# Fitting a minibinder to fluorescence recovery protein

How do you cover a surface that mixes oily side chains with charged ones? This site on fluorescence recovery protein, from cyanobacteria, sets valine, leucine, phenylalanine and methionine beside lysine and arginine, with a polar loop nearby. A binder has to displace water from some of these groups without leaving others short of polar partners.

Target sequence: MLQSSETKWSPMEETIAQQALQKAYERETTALIEHIRDRANSINQLEDLWYLHDLLSTKRHEIDGKYHYDQTTIVFDFAKLVKEKWLSIEELTGLKPQIITKISVLARM

Starting minibinder, 81 residues: MEELIREARRVYRENGGDNSPELIYYHKDTLKRLIKALASFDNDNDEFVESIVADLIRKNSVREIMELIDRGYEEYLRLAQ

The two are predicted to dock like this:
Amino acid sequence: MLQSSETKWSPMEETIAQQALQKAYERETTALIEHIRDRANSINQLEDLWYLHDLLSTKRHEIDGKYHYDQTTIVFDFAKLVKEKWLSIEELTGLKPQIITKISVLARM
Amino acid sequence: MEELIREARRVYRENGGDNSPELIYYHKDTLKRLIKALASFDNDNDEFVESIVADLIRKNSVREIMELIDRGYEEYLRLAQ
């Protein structure tokens, strides 16, 4: 690690971060549910069922813990969400500028 | 970090700088891990990190990526003192 204890997030910044996580969570889960519904409507053979099982298992693993607020990892978590387009950098307005810049740079990776 | 970089250098030597997609991916992944470590330092290295991220995006040879890894690791060691 990592960031020092001097880089604490204010209660306002924690609220902004938690609200951003919730919005991204709702977007990704809504998209997943729609995708699953579409695939289910197209089931024709047994392999289609195994595909859905594998997709759900993968997505459960990916999403588990992904939207947990953790101050030590949140910058990297937000960078991933911005890159994946579940979150826009503008939705982080109110965080310290150096934090927003770091998220934006890391999201380009 | 030391072990990660040592392994990347070993792989580079053993493969003679070959540019197979698998080796490019491996070395880019190593560089991404190093960049995340650099970005975790609470200091004024944002310009360095931005530059190396831009180079990561543009470079597609194992030799060039290893040069970035070596530069990044030099910076990492300076910051980790």

At the start, the binder's second helix rests Lys32, Ile35 and Lys36 against target Met109, while its Ala39 meets target Lys102 and Leu106. The third helix lies along target Val105, Arg108 and Met109, and the connecting loop reaches the target's N-terminal stretch.

Each candidate below is built from the running best and compared with it. All structures and binding outcomes are computed predictions, with no measurements behind them.

## D42E

Swapping Asp42 for glutamate in the binder's connecting loop is predicted to weaken binding. The aspartate hydrogen-bonds to target Ser4 and Thr7. Glutamate carries the same charge one carbon farther out, which may spoil that geometry, though the candidate cannot be placed reliably enough to tell. The start remains the running best.

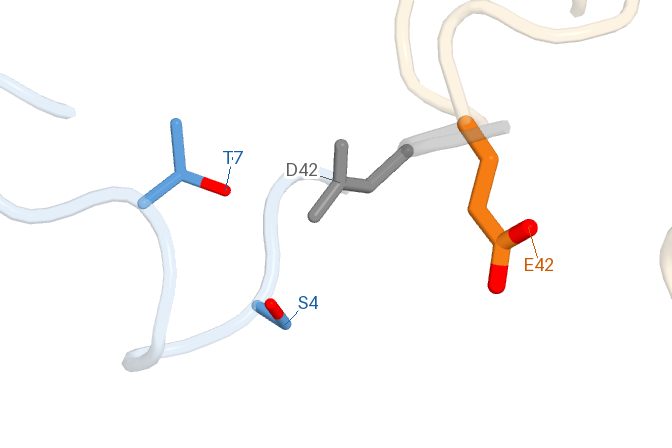
D42E overlaid on the earlier pose, with the old side chain in gray, the new one in orange, and target Ser4 and Thr7 in blue. Only one of the repeated predictions is pictured each time, with dashes for its possible hydrogen bonds; the description keeps to bonds found in a majority of the models.

## S40G

Computed binding goes down with S40G, in the binder's second helix. Ser40 shares a backbone-to-backbone hydrogen bond with target Gln3. Glycine could make that bond too, so the cost may come from its flexibility loosening the helix. The resulting pose is uncertain, and serine stays.

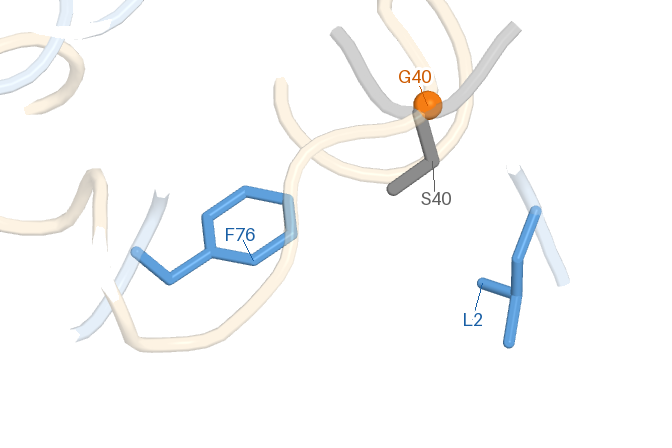
S40G laid onto the earlier pose, with target Leu2 and Phe76.

## D46L

D46L, in the third helix, is predicted to stabilize the complex. Binder Asp46 only grazes target Lys102, whereas leucine settles against both Thr101 and Lys102. Lysine has a long hydrocarbon stem beneath its charge, and with threonine's methyl group it plausibly offers a nonpolar ledge. This candidate becomes the running best.

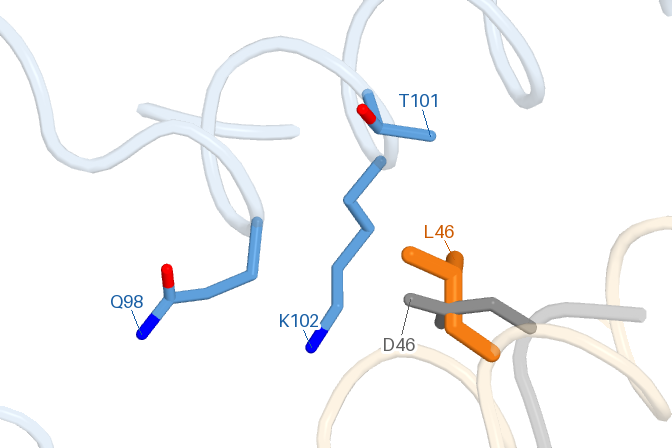
D46L with target Gln98, Thr101 and Lys102.

## A39G and L46E

Together, A39G and L46E are predicted to destabilize the complex severely. Binder Ala39 touches target Leu106 and hydrogen-bonds through its backbone to Lys102, while binder Leu46 covers Thr101 and Lys102. The swaps remove a helix-favoring methyl group and put a charge on the ledge. Either could explain why no dependable pose emerges, and neither is kept.

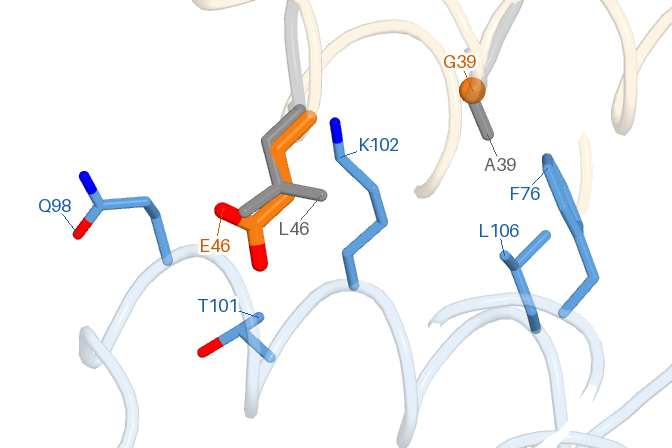
L46E and A39G on the earlier pose, with target Phe76, Gln98, Thr101, Lys102 and Leu106.

## A54E and I57Y

The candidate carrying A54E and I57Y is expected to be a much weaker binder. Both third-helix positions face target Arg108, Ala54 brushing it and Ile57 leaning on it. Glutamate could in principle pair with arginine, but tyrosine may crowd the same space. Without a trustworthy pose the blame stays unassigned, and both swaps are dropped.

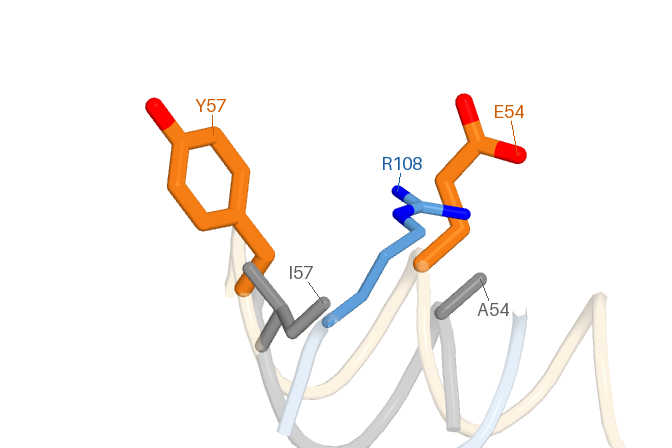
I57Y and A54E beside target Arg108.

## K32I and S40W

Computed binding falls sharply with K32I and S40W, both in the second helix. Binder Lys32 lies against target Met109, and binder Ser40 just reaches Phe76. Isoleucine lacks lysine's reach, and tryptophan may be too large for its spot, though the new contacts are unresolved. The running best is unchanged.

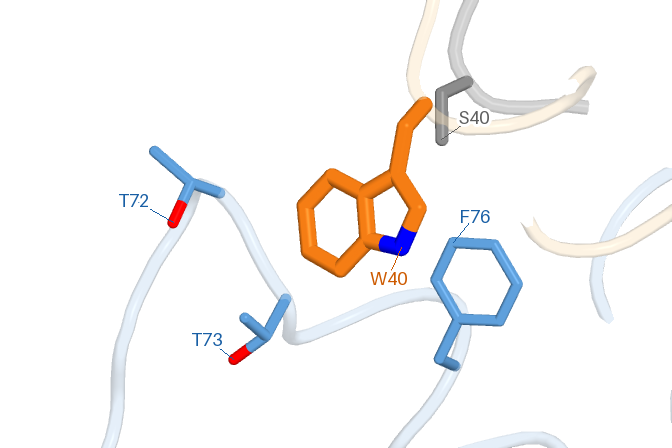
S40W with target Thr72, Thr73 and Phe76.

## L46F and V53S

Pairing L46F with V53S in the third helix is computed to be highly unfavorable. Binder Leu46 rests on target Thr101 and Lys102, and binder Val53 on Val105 and Met109. Small, polar serine probably covers the latter pair poorly, while a rigid ring may fit the ledge less well. The candidate finds no clear seat and is set aside.

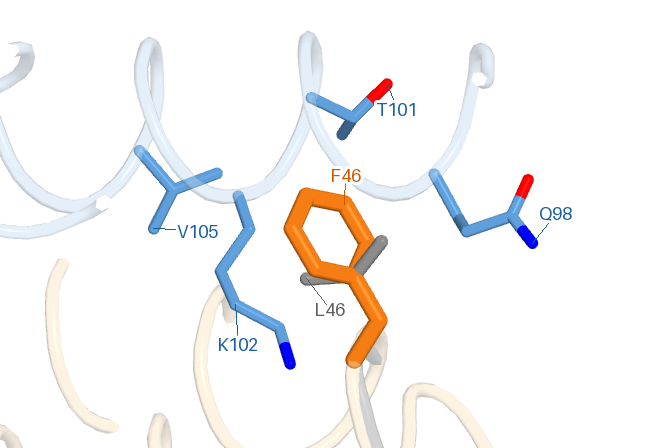
L46F superimposed on the earlier pose, with target Gln98, Thr101, Lys102 and Val105.

## N19G and R33E

N19G and R33E leave predicted binding about where it was. Binder position 19 is in a loop and position 33 in the second helix, and neither keeps a consistent contact with the target before or after. That probably explains why even a charge reversal passes unnoticed. Neither swap carries forward.

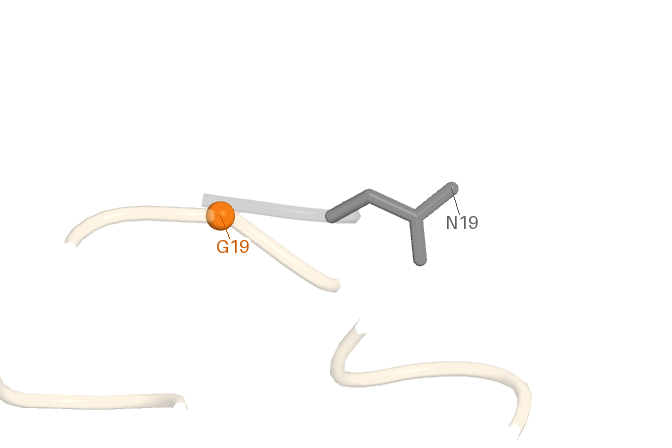
N19G, with no target residue near enough to draw.

## V53M

On its own, V53M is predicted to weaken binding greatly. Binder Val53 reaches from the third helix to target Val105 and Met109, and with methionine the binder's placement becomes doubtful. Both side chains are nonpolar, so shape is the likely issue: this spot seems to need something compact as well as oily. Valine stays.

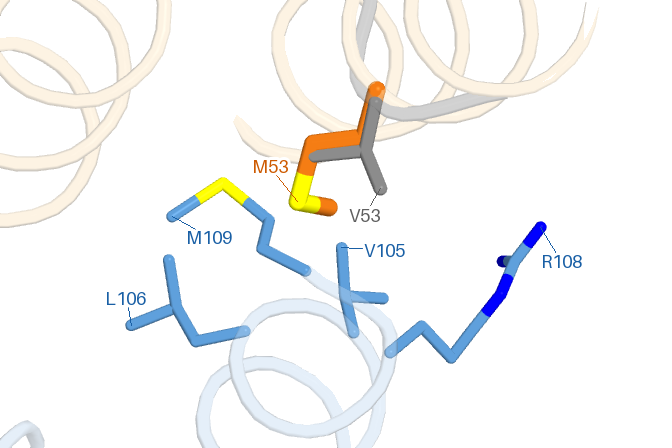
V53M on the earlier pose, with target Val105, Leu106, Arg108 and Met109.

## L56Y and I57Y

A large loss in computed binding follows L56Y and I57Y. On the binder's third helix, Leu56 contacts target Met109 and Ile57 contacts target Arg108. Two broad, hydroxyl-tipped rings may not fit where these aliphatic side chains do, but there is no reliable structure to show it. Both are discarded.

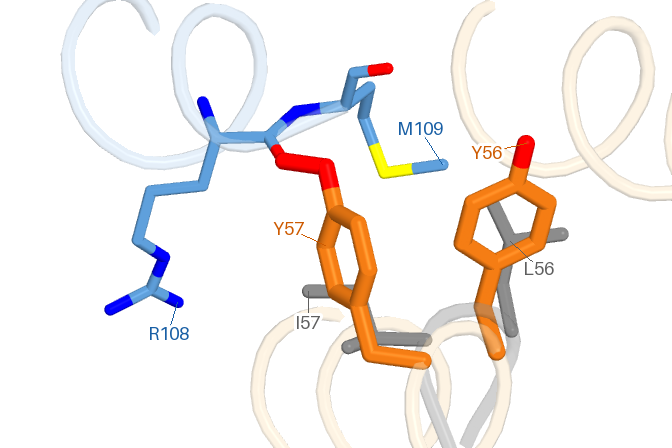
I57Y and L56Y with target Arg108 and Met109.

## D42E with Leu46 in place

Made on the current running best, D42E has essentially no effect on predicted binding. Here binder Asp42 simply rests against target Ser4, and glutamate skims Lys8. The starting design's hydrogen bonds are already absent, so lengthening the side chain may have less to disrupt. Aspartate is retained.

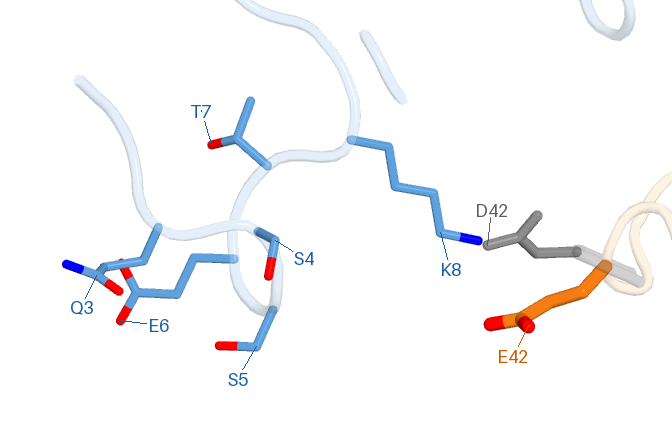
D42E with target Gln3, Ser4, Ser5, Glu6, Thr7 and Lys8.

## E50V and A54D

E50V and A54D, both in the third helix, are predicted to strengthen binding. Binder Val50 keeps glutamate's contact with target Val105, now matching one nonpolar side chain to another. Binder Asp54 turns a glancing contact with target Arg108 into a salt bridge, and binder Leu46 also gains Gln98. Either swap could supply the benefit, and both enter the running best.

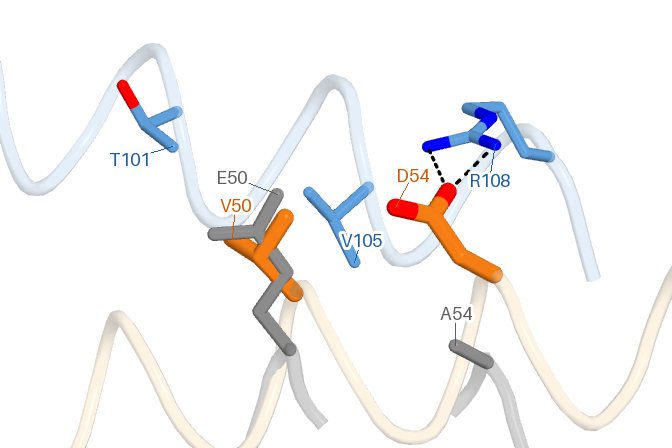
E50V and A54D with target Thr101, Val105 and Arg108.

## K32I and D42L

With K32I and D42L, the complex is predicted to be far less stable. Binder Lys32 contacts target Met109 from the second helix, and binder Asp42 contacts Ser4 from the loop. Both become nonpolar, and the model no longer settles on a convincing arrangement. K32I has now featured in two steep drops, but never alone, so its role is unclear. The pair is dropped.

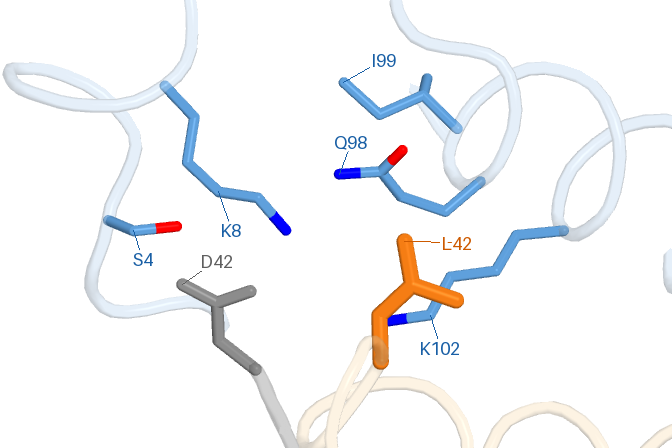
D42L overlaid on the earlier pose, with target Ser4, Lys8, Gln98, Ile99 and Lys102.

## L56A

The third-helix swap L56A is computed to be unfavorable. Leucine reaches target Met109, and alanine falls short. Elsewhere, binder Lys36 loses Met109 and binder Leu46 loses Gln98, although binder Asp42 picks up target Glu6. Leucine's bulk therefore seems to help seat the wider interface, and it stays.

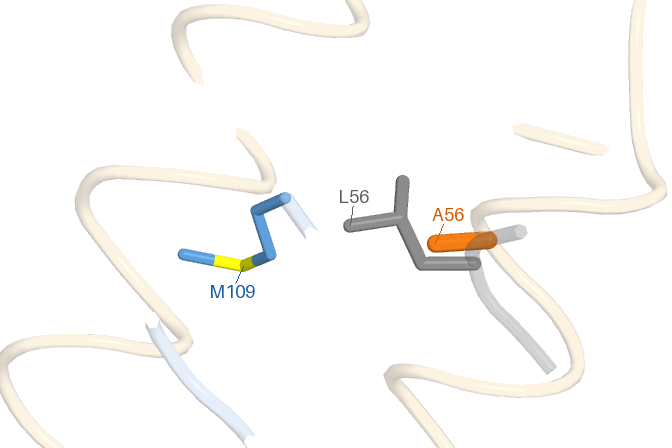
L56A beside target Met109.

## D44I and V49L

The candidate with D44I in the loop and V49L in the third helix is expected to be a stronger binder. Binder Ile44 grazes target Lys102, where aspartate had no lasting contact, and binder Leu49 brushes Lys102 as well as the Val105 that valine already skimmed. Extra nonpolar cover at the rim may help, but such light contacts hardly explain the gain. This is the new running best.

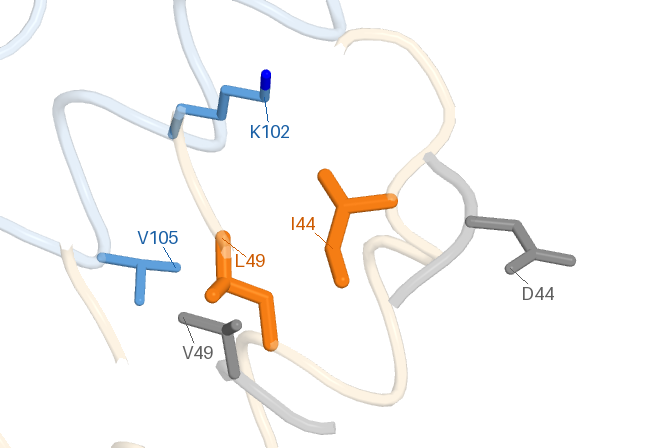
V49L and D44I with target Lys102 and Val105.

## K36R and L46F

K36R with L46F is predicted to destabilize the complex. In the binder's second helix, Arg36 keeps lysine's contact with target Phe76 but loses Met109. Binder Phe46 meets the same Gln98, Thr101 and Lys102 as leucine, and binder Leu49 closes in on target Val105. The lost methionine contact or the ring's shape could be responsible. Neither swap is adopted.

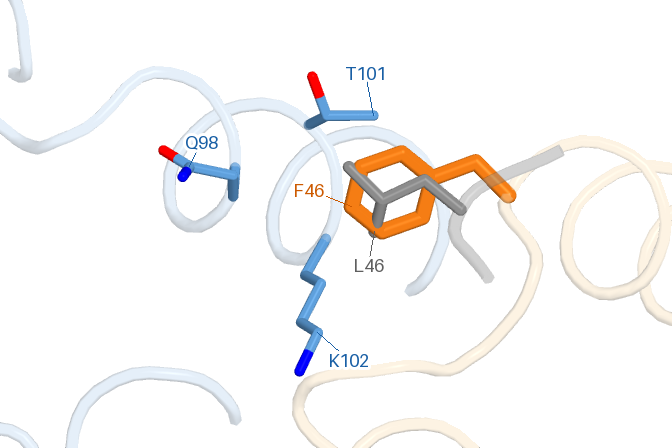
L46F with target Gln98, Thr101 and Lys102.

## D42L and D54E

Computed binding goes down with D42L and D54E. Binder Asp42 now touches target Ser5 and hydrogen-bonds to Thr7, whereas leucine leans on Thr7 and makes a backbone hydrogen bond to Gln98. Binder Glu54 preserves the salt bridge to target Arg108. The cost may lie in the loop's lost polar side chain or in a longer, floppier bridge. Both aspartates remain.

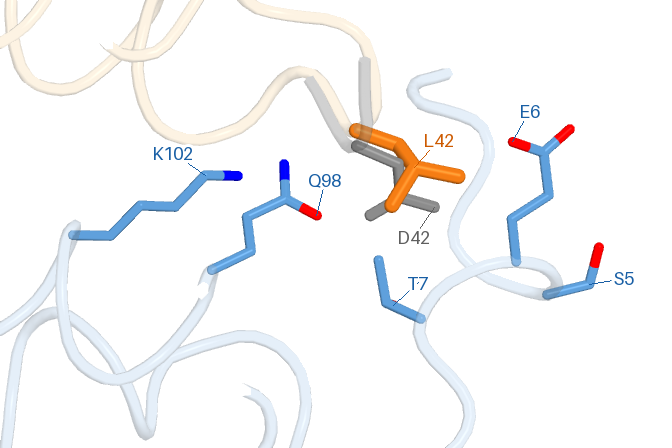
D42L with target Ser5, Glu6, Thr7, Gln98 and Lys102.

## S40V and V50F

S40V and V50F together are computed to be roughly neutral. Binder Val40 sits more fully on target Phe76 than serine does, and binder Ala39 joins it there. Binder Phe50 keeps target Val105 and extends to Arg108. The added contact brings no clear predicted benefit, for reasons the contacts do not reveal, and the running best stands.

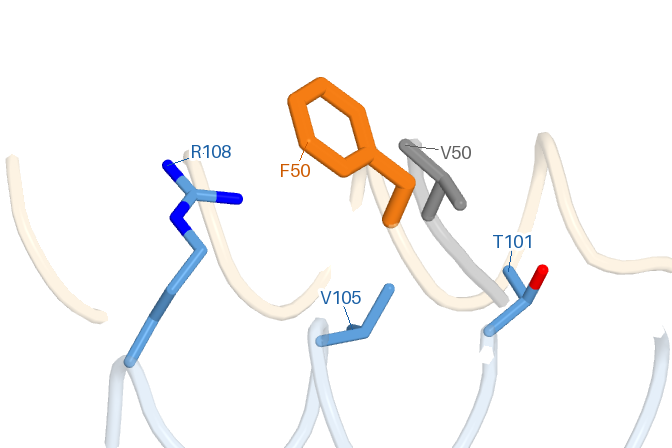
V50F with target Thr101, Val105 and Arg108.

## A8V and K32S

Predicted binding holds about steady with A8V and K32S. Binder position 8, in the first helix, has no regular target partner either way. Binder Ser32 keeps only a trace of lysine's contact with target Met109, while binder Ala39 gains Phe76. Lysine thus appears dispensable here, at least in this pairing. Neither swap is carried forward.

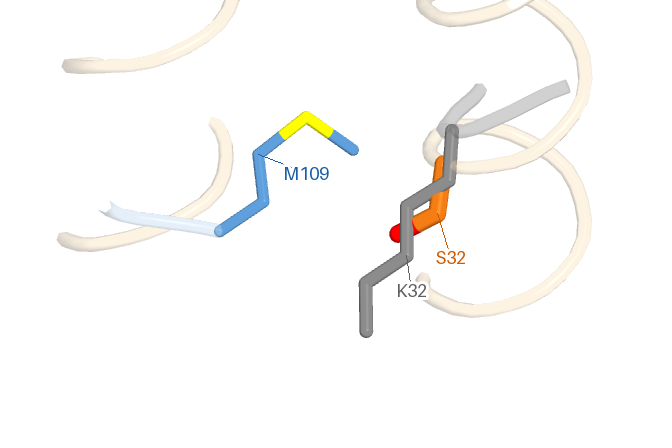
K32S beside target Met109.

## The overall best design

The best design in the series combines D44I, D46L, V49L, E50V and A54D. It is expected to be a much stronger binder than the start, and its interface is modelled with confidence.

Final sequence: MEELIREARRVYRENGGDNSPELIYYHKDTLKRLIKALASFDNINLEFLVSIVDDLIRKNSVREIMELIDRGYEEYLRLAQ

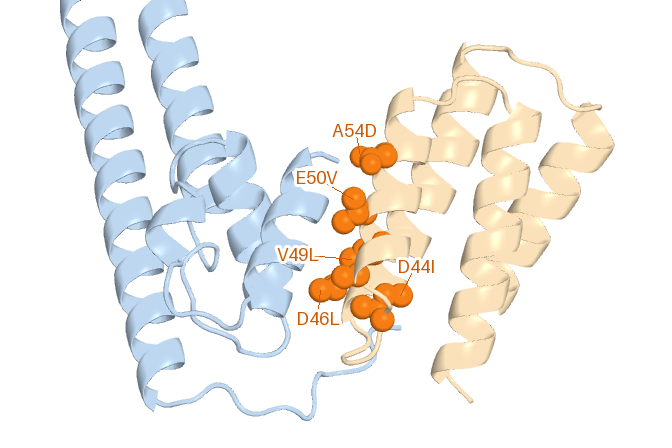
The whole final complex, with the target in pale blue, the binder in pale orange, and side chains that differ from the start as orange spheres.

## What this target wants from a binder

The predictions favor a stripe of aliphatic side chains along the binder's third helix: Leu46 on target Gln98, Thr101 and Lys102, Val50 on target Val105, and a compact Val53 against target Val105 and Met109. Binder Leu56 helps enclose Met109, alongside Lys32, Ile35 and Lys36 from the second helix. Binder Ile44 and Leu49 are favored as a pair at the rim.

Polar groups are favored where they have specific partners. Binder Asp54, favored together with Val50, forms a salt bridge to target Arg108, which binder Ile57 also flanks. Binder Ala39 and Phe41 make backbone hydrogen bonds to target Lys102, and binder Asp42 bonds to target Thr7.

Single swaps argue against methionine at binder position 53, alanine at 56 and glycine at 40. With less certain blame, paired swaps argue against aromatic rings at 46, 56 and 57, tryptophan at 40, isoleucine at 32, leucine at 42, glutamate at 46 or 54, and serine at 53. Overall, the predictions favor modestly sized nonpolar side chains that fit this surface closely, with an acid placed within reach of the target's arginine.